Mutational analysis of a minibinder against the Gordonia sarcosine oxidase gamma subunit

Target, the sarcosine oxidase gamma subunit from Gordonia: MAEPTFRTPLAGWSDRFAALAPAVLVAETPVAQISVRSTDPAVIEALGLPGVCSVGRQGDGTEAIWLGPDEWILTRPGVAAHDWLPTLQETVDDAQSAPGGTYLTDASGQRTRLTLHGPRAATILAHGCSIDLSPTRFGDTTAVQTLLAQAGVVLHRDGDGFALYVRSSFADYLAAWIVDAAIEYTTVPPR

Starting minibinder, 63 residues: MSTAYERERERLLAELRAKAAAQGLSEAEQEIVAKRLDRVFKFGGSPAEDMERILANYRKEYQ

Predicted complex (target, then binder):
Amino acid sequence: MAEPTFRTPLAGWSDRFAALAPAVLVAETPVAQISVRSTDPAVIEALGLPGVCSVGRQGDGTEAIWLGPDEWILTRPGVAAHDWLPTLQETVDDAQSAPGGTYLTDASGQRTRLTLHGPRAATILAHGCSIDLSPTRFGDTTAVQTLLAQAGVVLHRDGDGFALYVRSSFADYLAAWIVDAAIEYTTVPPR
Amino acid sequence: MSTAYERERERLLAELRAKAAAQGLSEAEQEIVAKRLDRVFKFGGSPAEDMERILANYRKEYQ
């Protein structure tokens, strides 16, 4: 019955997120997410899929995140996956060397997207992440799979902050963890 | 929380405070890093493995 394309996965967290200033933690929906599996270089080029440990960006808000040698996530805000997938399939069909080498799947329900910004974004994530998140070691197009506390995340640079994709079953866990870590840097005095 | 769990938590927090004090952290700073270690207990991590990272990260923030 519910229309899942535009549902907010972390509904009910808004007051706790608002309390984190100067940190800005957002869980926005919808972000369409399409899983791409391909080994066809012509398709990889036609879809603009980035190389190792990278995120690619387009002017329309489309991002492509490398997950492995033959796997990417394509994301796009403001579009329903069921409307976007056929346009991606047309691009694949036009470019592919032979049928059956590329698979596109609506993966929008698999991961919840969060963004974390603010002057302490890297510091907050460092409480539970072993990756060096400084701009020198984690550049503008860097994307990795890592752990944040006990949650596996796809993590990439997003402006001066970060985008995080977490399996939807771990979304409440990760939100709770980030809130707990971010509170250290608020101005609310202890009781 | 079991009695064994609380004893392990207290032991590791004491170990963290001793390491922090040896690095020159004040009692107030020891409370900050203790809360960070306690978060590892709260969220199901491995507190003994995380102590050195917690202390190193704290130093980087306040150098």
């Amino acid at each position: 019955m519910a229309e899942p394309t535009f549902r907010t996965p972390l509904a009910g967290w808004s007051d706790r997120f608002a309390a984190l200033a100067p940190a800005v933690l957002v869980a926005e929906t919808p972000v369409a997410q399409i899983s791409v599996r391909s080994t066809d270089p012509a398709v990889i080029e036609a879809l603009g899929l980035p190389g190792v440990c990278s995120v690619g960006r387009q002017g329309d808000g489309t991002e492509a995140i490398w997950l492995g040698p033959d796997e990417w996530i394509l994301t796009r805000p403001g579009v329903a996956a069921h409307d976007w997938l056929p346009t991606l399939q047309e691009t694949v069909d036009d470019a592919q060397s032979a049928p059956g080498g590329t698979y596109l799947t609506d993966a929008s329900g698999q991961r919840t997207r969060l963004t974390l910004h603010g002057p302490r974004a890297a510091t907050i994530l460092a409480h539970g992440c072993s990756i060096d998140l400084s701009p020198t070691r984690f550049g503008d197009t860097t994307a990795v799979q890592t752990l944040l506390a006990q949650a596996g995340v796809v993590l990439h640079r997003d402006g001066d902050g970060f985008a995080l994709y977490v399996r939807s079953s771990f979304a409440d866990y990760l939100a709770a963890w980030i809130v707990d870590a971010a509170i250290e840097y608020t101005t609310v005095p202890p009781r | 929380m079991s009695t064994a769990y609380e004893r392990e938590r207290e032991r590791l927090l004491a170990e963290l405070r001793a390491k922090a004090a040896a690095q020159g952290l004040s009692e107030a700073e020891q409370e900050i890093v203790a809360k960070r270690l306690d978060r590892v207990f709260k969220f199901g991590g491995s507190p003994a493995e995380d102590m050195e990272r917690i202390l190193a990260n704290y130093r980087k923030e306040y150098q």

The site centred on helical target residues around H127 and between Y173 and Y185. Throughout, residues numbered above 100 are the target's and the rest are the binder's. On binder helix 2, R36 lay against H127, formed a salt bridge with E184 and hydrogen-bonded to Y185. R39 hydrogen-bonded to H127, rested on W177 and A181, and joined K42 in pairing with D180. F43 nestled among Y173, A176, W177 and D180. On helix 3, R53 hydrogen-bonded to the backbone of A126 and H127, N57 to that of A126, and E61 to Y185.

All structures and binding changes were model predictions, and experiments might show otherwise. Each step mutated the incumbent, the best design so far, and was compared with it.

1. With R36H, G44T and N57S, computed binding went down sharply. The variant could not be placed reliably on the target. Histidine is shorter than arginine and mostly neutral, so it probably could not keep the salt bridge to E184. However, the loop mutation near Q150 and the shortening of N57 may also have contributed.

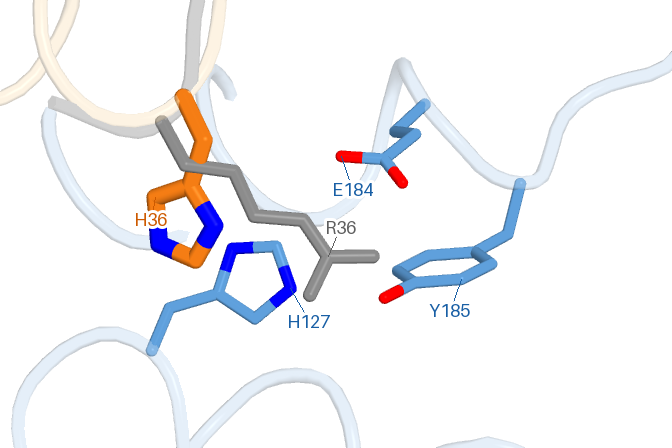
R36H laid onto the earlier pose near H127, E184 and Y185, with the old side chain gray, the new one orange and target residues blue. The close-ups each come from a single predicted structure, whose polar contacts are dashed; the discussion ignores those that don't recur across predictions.

2. D50N, I54V and E61D sent computed binding far down. No dependable binding mode emerged. Only E61 had been in steady contact, lying against T123 and Y185, and the shorter aspartate may have fallen short of its hydrogen bond to Y185. Indirect effects of the other mutations were not excluded.

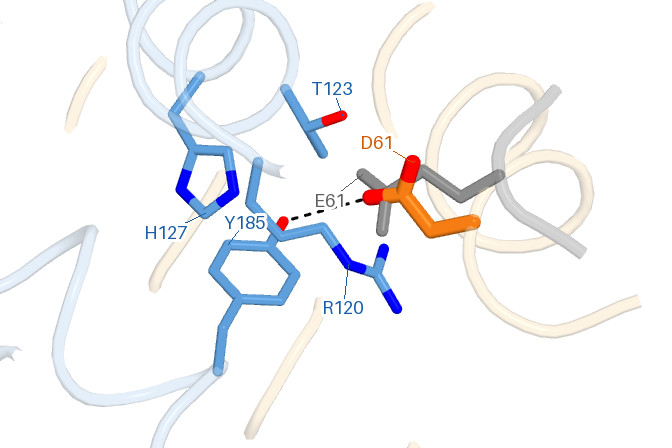
E61D with target residues R120, T123, H127 and Y185.

3. L12Q, E15Q and S46P left computed binding about level. These positions, in helix 1 and a loop, had no lasting target contact before or after. Elsewhere, E29 met P190 and Y62 met P189, while N57 lost its bond to A126. The starting design remained the incumbent.

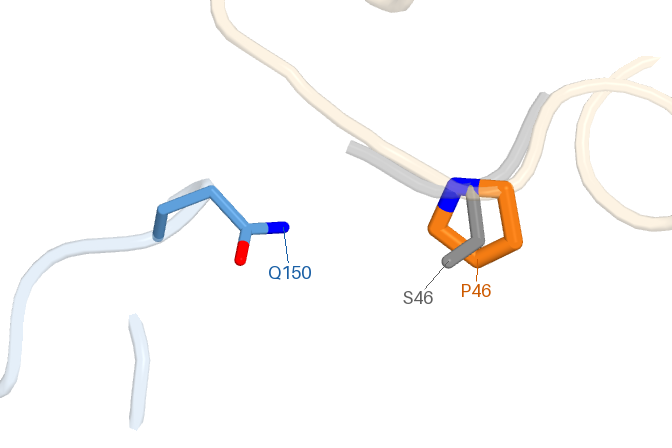
S46P with target residue Q150.

4. After I32L, F43Y and E61L, computed binding fell steeply. Y43 kept the phenylalanine's contacts and added hydrogen bonds to D180 and the A126-facing site's A176 backbone, but R39 lost its salt bridge to D180. L61 retained T123 and lost Y185, while residue 32 only grazed E184 in either form. The new hydrogen bonds apparently did not repay the polar contacts given up.

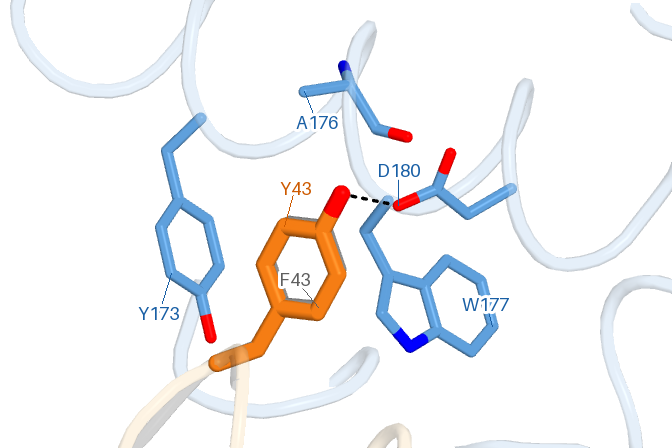
F43Y with target residues Y173, A176, W177 and D180.

5. N57L raised computed binding. On helix 3, the asparagine's hydrogen bond to the A126 backbone gave way to leucine packing against A126 and H127, and R53 also lost its bond to A126. Covering this patch with a nonpolar side chain seemed to be worth more than those bonds, perhaps because an amide must shed water to bind. The mutation was carried forward.

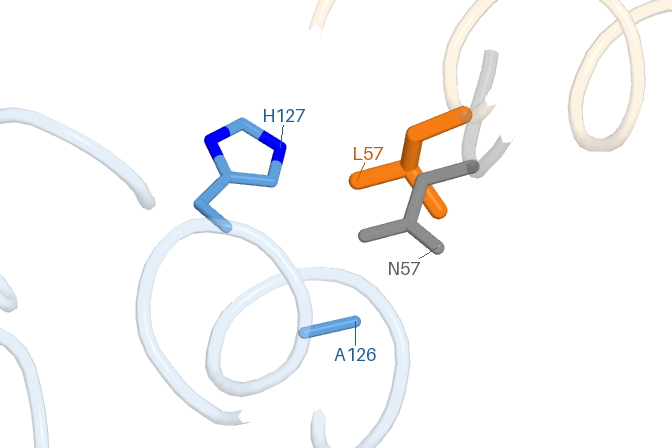
N57L with target residues A126 and H127.

6. S46D made no appreciable difference to computed binding and was not kept. R53 regained its bond to the A126 backbone, but neither serine nor aspartate engaged the target. As in step 3, this loop position appeared tolerant.

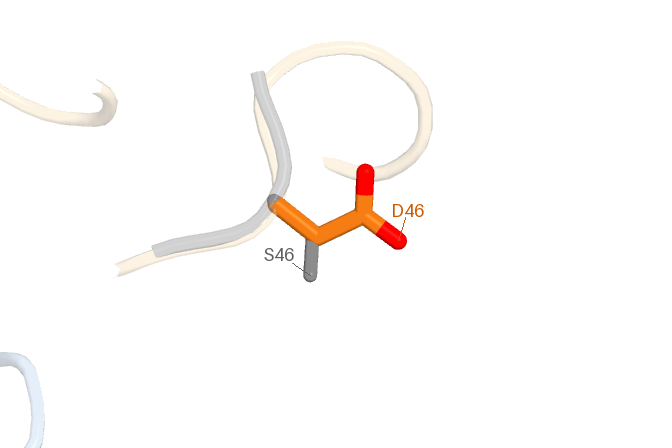
S46D, with no target residue close enough to draw.

7. R36L, R39Y and Y58F drove computed binding far down. The model found no convincing pose. Y58 had only brushed P190, whereas the arginines had both contacted H127 and paired with E184 and D180. Removing their positive charges from this acidic surface was the likeliest cause, although neither was tested alone.

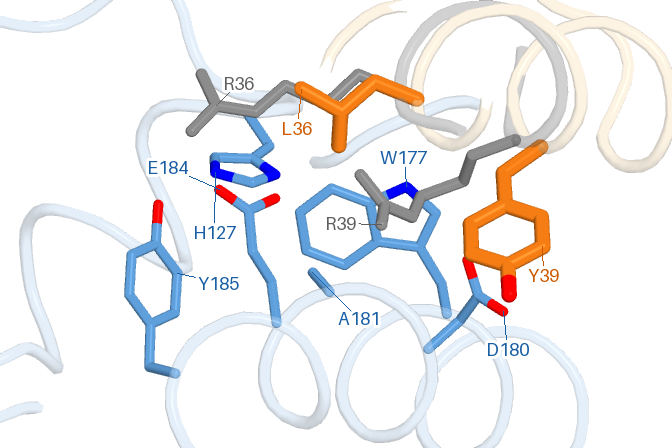
R39Y and R36L laid onto the earlier pose, with target residues H127, W177, D180, A181, E184 and Y185.

8. With A4P, K35R and D38N, computed binding went up. Residues 4 and 38 made no steady target contact, R35 came into light contact with D180 and I183, and R53 recovered its bond to A126. A longer cation and the removal of a negative charge on helix 2 may have suited the acidic target helix, but the gain could not be assigned to one mutation. All three joined N57L in the incumbent.

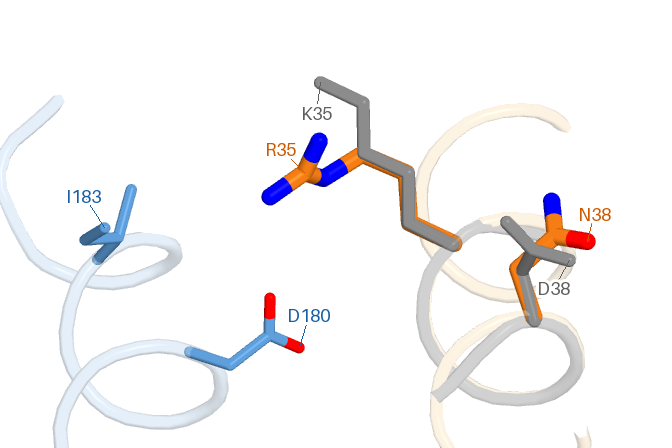
K35R and D38N with target residues D180 and I183.

9. A14P, K19R and E27P lowered computed binding greatly. None of these positions engaged the target, yet the binder shifted. F43 lost Y173 and A176, R39 gained bonds to W177 and E184, and F41 met Q150. Proline lacks the backbone hydrogen that a helix relies on, so either new proline could have distorted the scaffold.

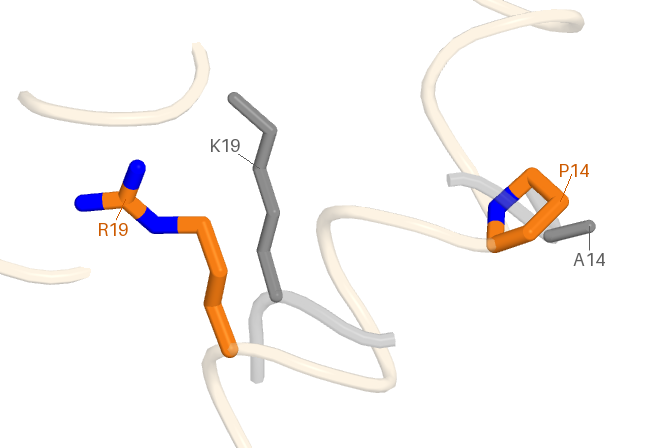
A14P and K19R, with no target residue close enough to draw.

10. Following G44T, E61Y and Y62G, computed binding dropped sharply. The variant's placement was uncertain. In the incumbent, E61 bonded to Y185, while Y62 lay against P189 and P190 and hydrogen-bonded through its backbone to R191. Glycine could not supply that packing, and tyrosine at 61 may have been too bulky. G44T, shared with step 1, also remained a possible cause.

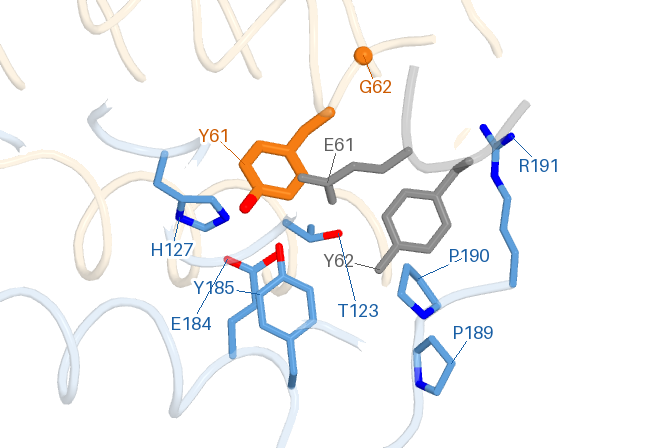
E61Y and Y62G laid onto the earlier pose, with target residues T123, H127, E184, Y185, P189, P190 and R191.

11. S46A, R53Q and Y62R brought computed binding down. Q53 merely skimmed A126 and C129, where arginine had bonded to the backbone of A126 and H127. R62 did not hold the target's C-terminal tail, P189 to R191. Packing of E29 against P190, and of I32 against E184 and P190, also disappeared. Either helix 3 mutation could have accounted for the decline.

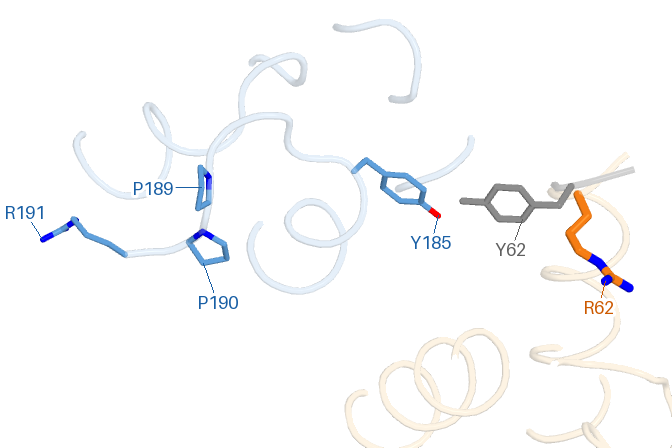
Y62R with target residues Y185, P189, P190 and R191.

12. A14P alone took computed binding far down. Residue 14 remained outside the interface, but the contact changes of step 9 recurred, including the separation of F43 from Y173 and A176. This proline was therefore sufficient for a large loss, probably by disrupting helix 1 and its support of the binding helices.

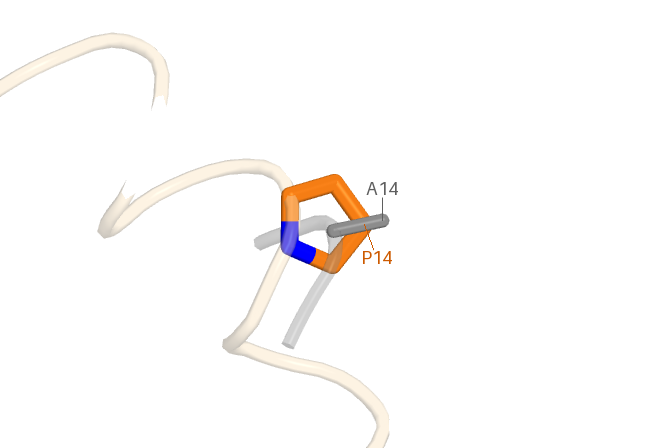
A14P, with no target residue close enough to draw.

13. Y62E caused a large fall in computed binding. Glutamate kept none of the tyrosine's contacts with P189, P190 and R191, and the E29 and I32 packing was lost as in step 11. Aromatic rings stack well against proline, which a flexible, charged side chain does poorly. Y62 may thus have held the tail where helix 2 could also reach it.

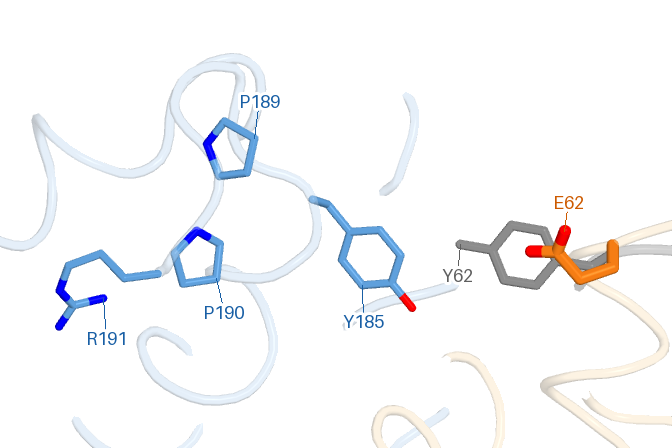
Y62E with target residues Y185, P189, P190 and R191.

14. With E29D, I32L and Y62W, computed binding went down steeply. D29 lost the glutamate's contact with P190 and salt bridge to R191, L32 kept E184 but not P190, and W62 made no stable contact. R35 and R39 gained salt bridges to E184, while R39 lost its bond to H127. Each mutation preserved chemical class, suggesting that the tail also required a particular length and shape.

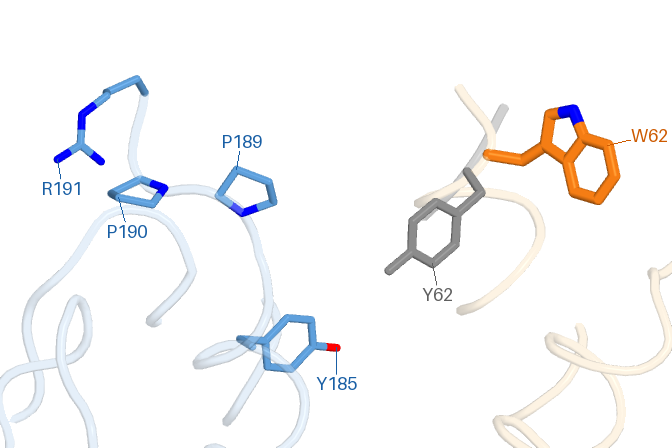
Y62W with target residues Y185, P189, P190 and R191.

15. R36Y, E61A and Y62L cut computed binding severely. No trustworthy pose was obtained. The mutations replaced the side chains that had hydrogen-bonded to Y185, removed the charge paired with E184 and took away the ring beside the tail prolines. Any of these losses could have mattered.

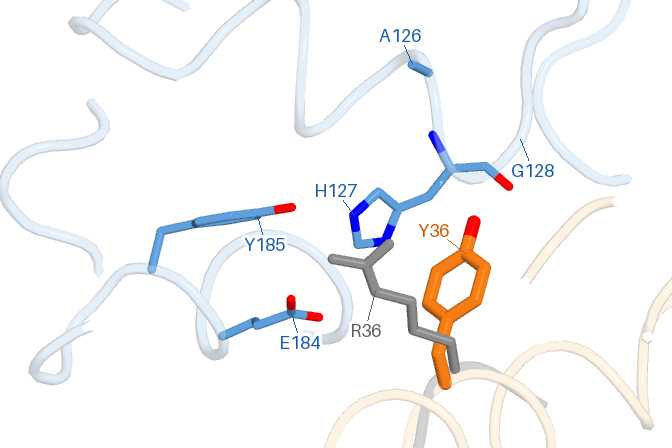
R36Y laid onto the earlier pose, with target residues A126, H127, G128, E184 and Y185.

16. L57N moved computed binding down. The restored asparagine bonded to the A126 backbone again, at the expense of leucine's packing against A126 and H127. This mirrored step 5 and supported a preference for nonpolar contact here.

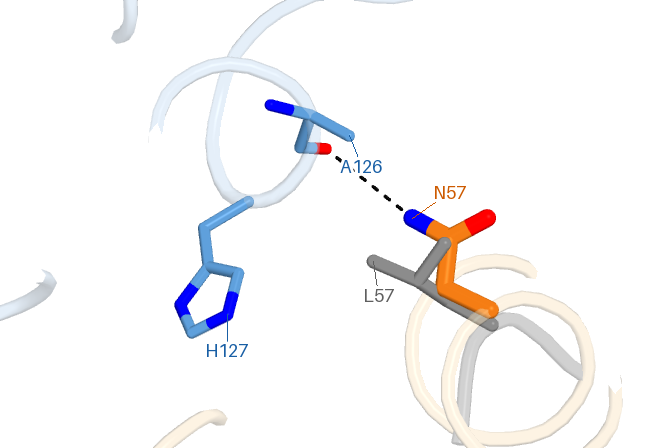
L57N with target residues A126 and H127.

17. After D50E, computed binding was far lower. The aspartate on helix 3 had no steady target contact, and the longer glutamate only just reached H127. Elsewhere, E29 lost its packing with P190, and I32 with E184 and P190. The local contacts did not explain so large an effect.

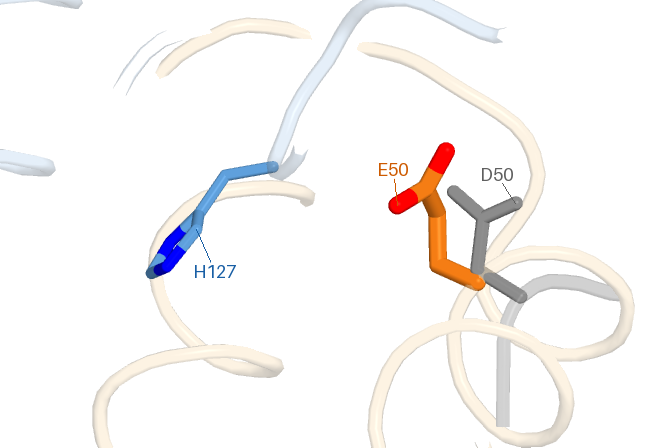
D50E with target residue H127.

The best design overall was the incumbent from step 8, carrying A4P, K35R, D38N and N57L. Its computed binding exceeded that of the start, and its interface was predicted with confidence.

Final minibinder: MSTPYERERERLLAELRAKAAAQGLSEAEQEIVARRLNRVFKFGGSPAEDMERILALYRKEYQ

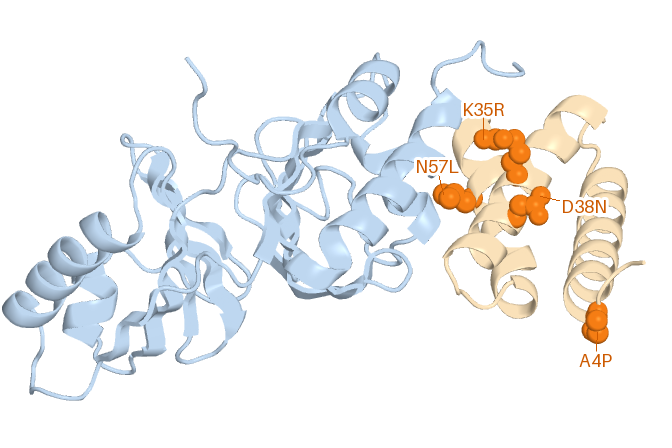
The final complex, with the target pale blue, the binder pale orange and side chains that differ from the start as orange spheres.

Against this target, the predictions favored a positively charged helix 2, with R36, R39 and K42 facing D180 and E184, and the F43 ring seated among Y173, A176 and W177. On helix 3 they favored arginine at 53 for backbone hydrogen bonds, leucine at 57 to cover A126 and H127, and glutamate at 61 to reach Y185. The target's tail was best served by tyrosine at 62, alongside E29 and I32. Among these preferences, only those at 57 and 62 were isolated by single mutations; the others rested on combined mutations or modelled contacts. The predictions argued against proline at 14, glutamate at 50 or 62, and removal of the interface arginines, and they cautioned against treating a chemically similar side chain as a safe substitute.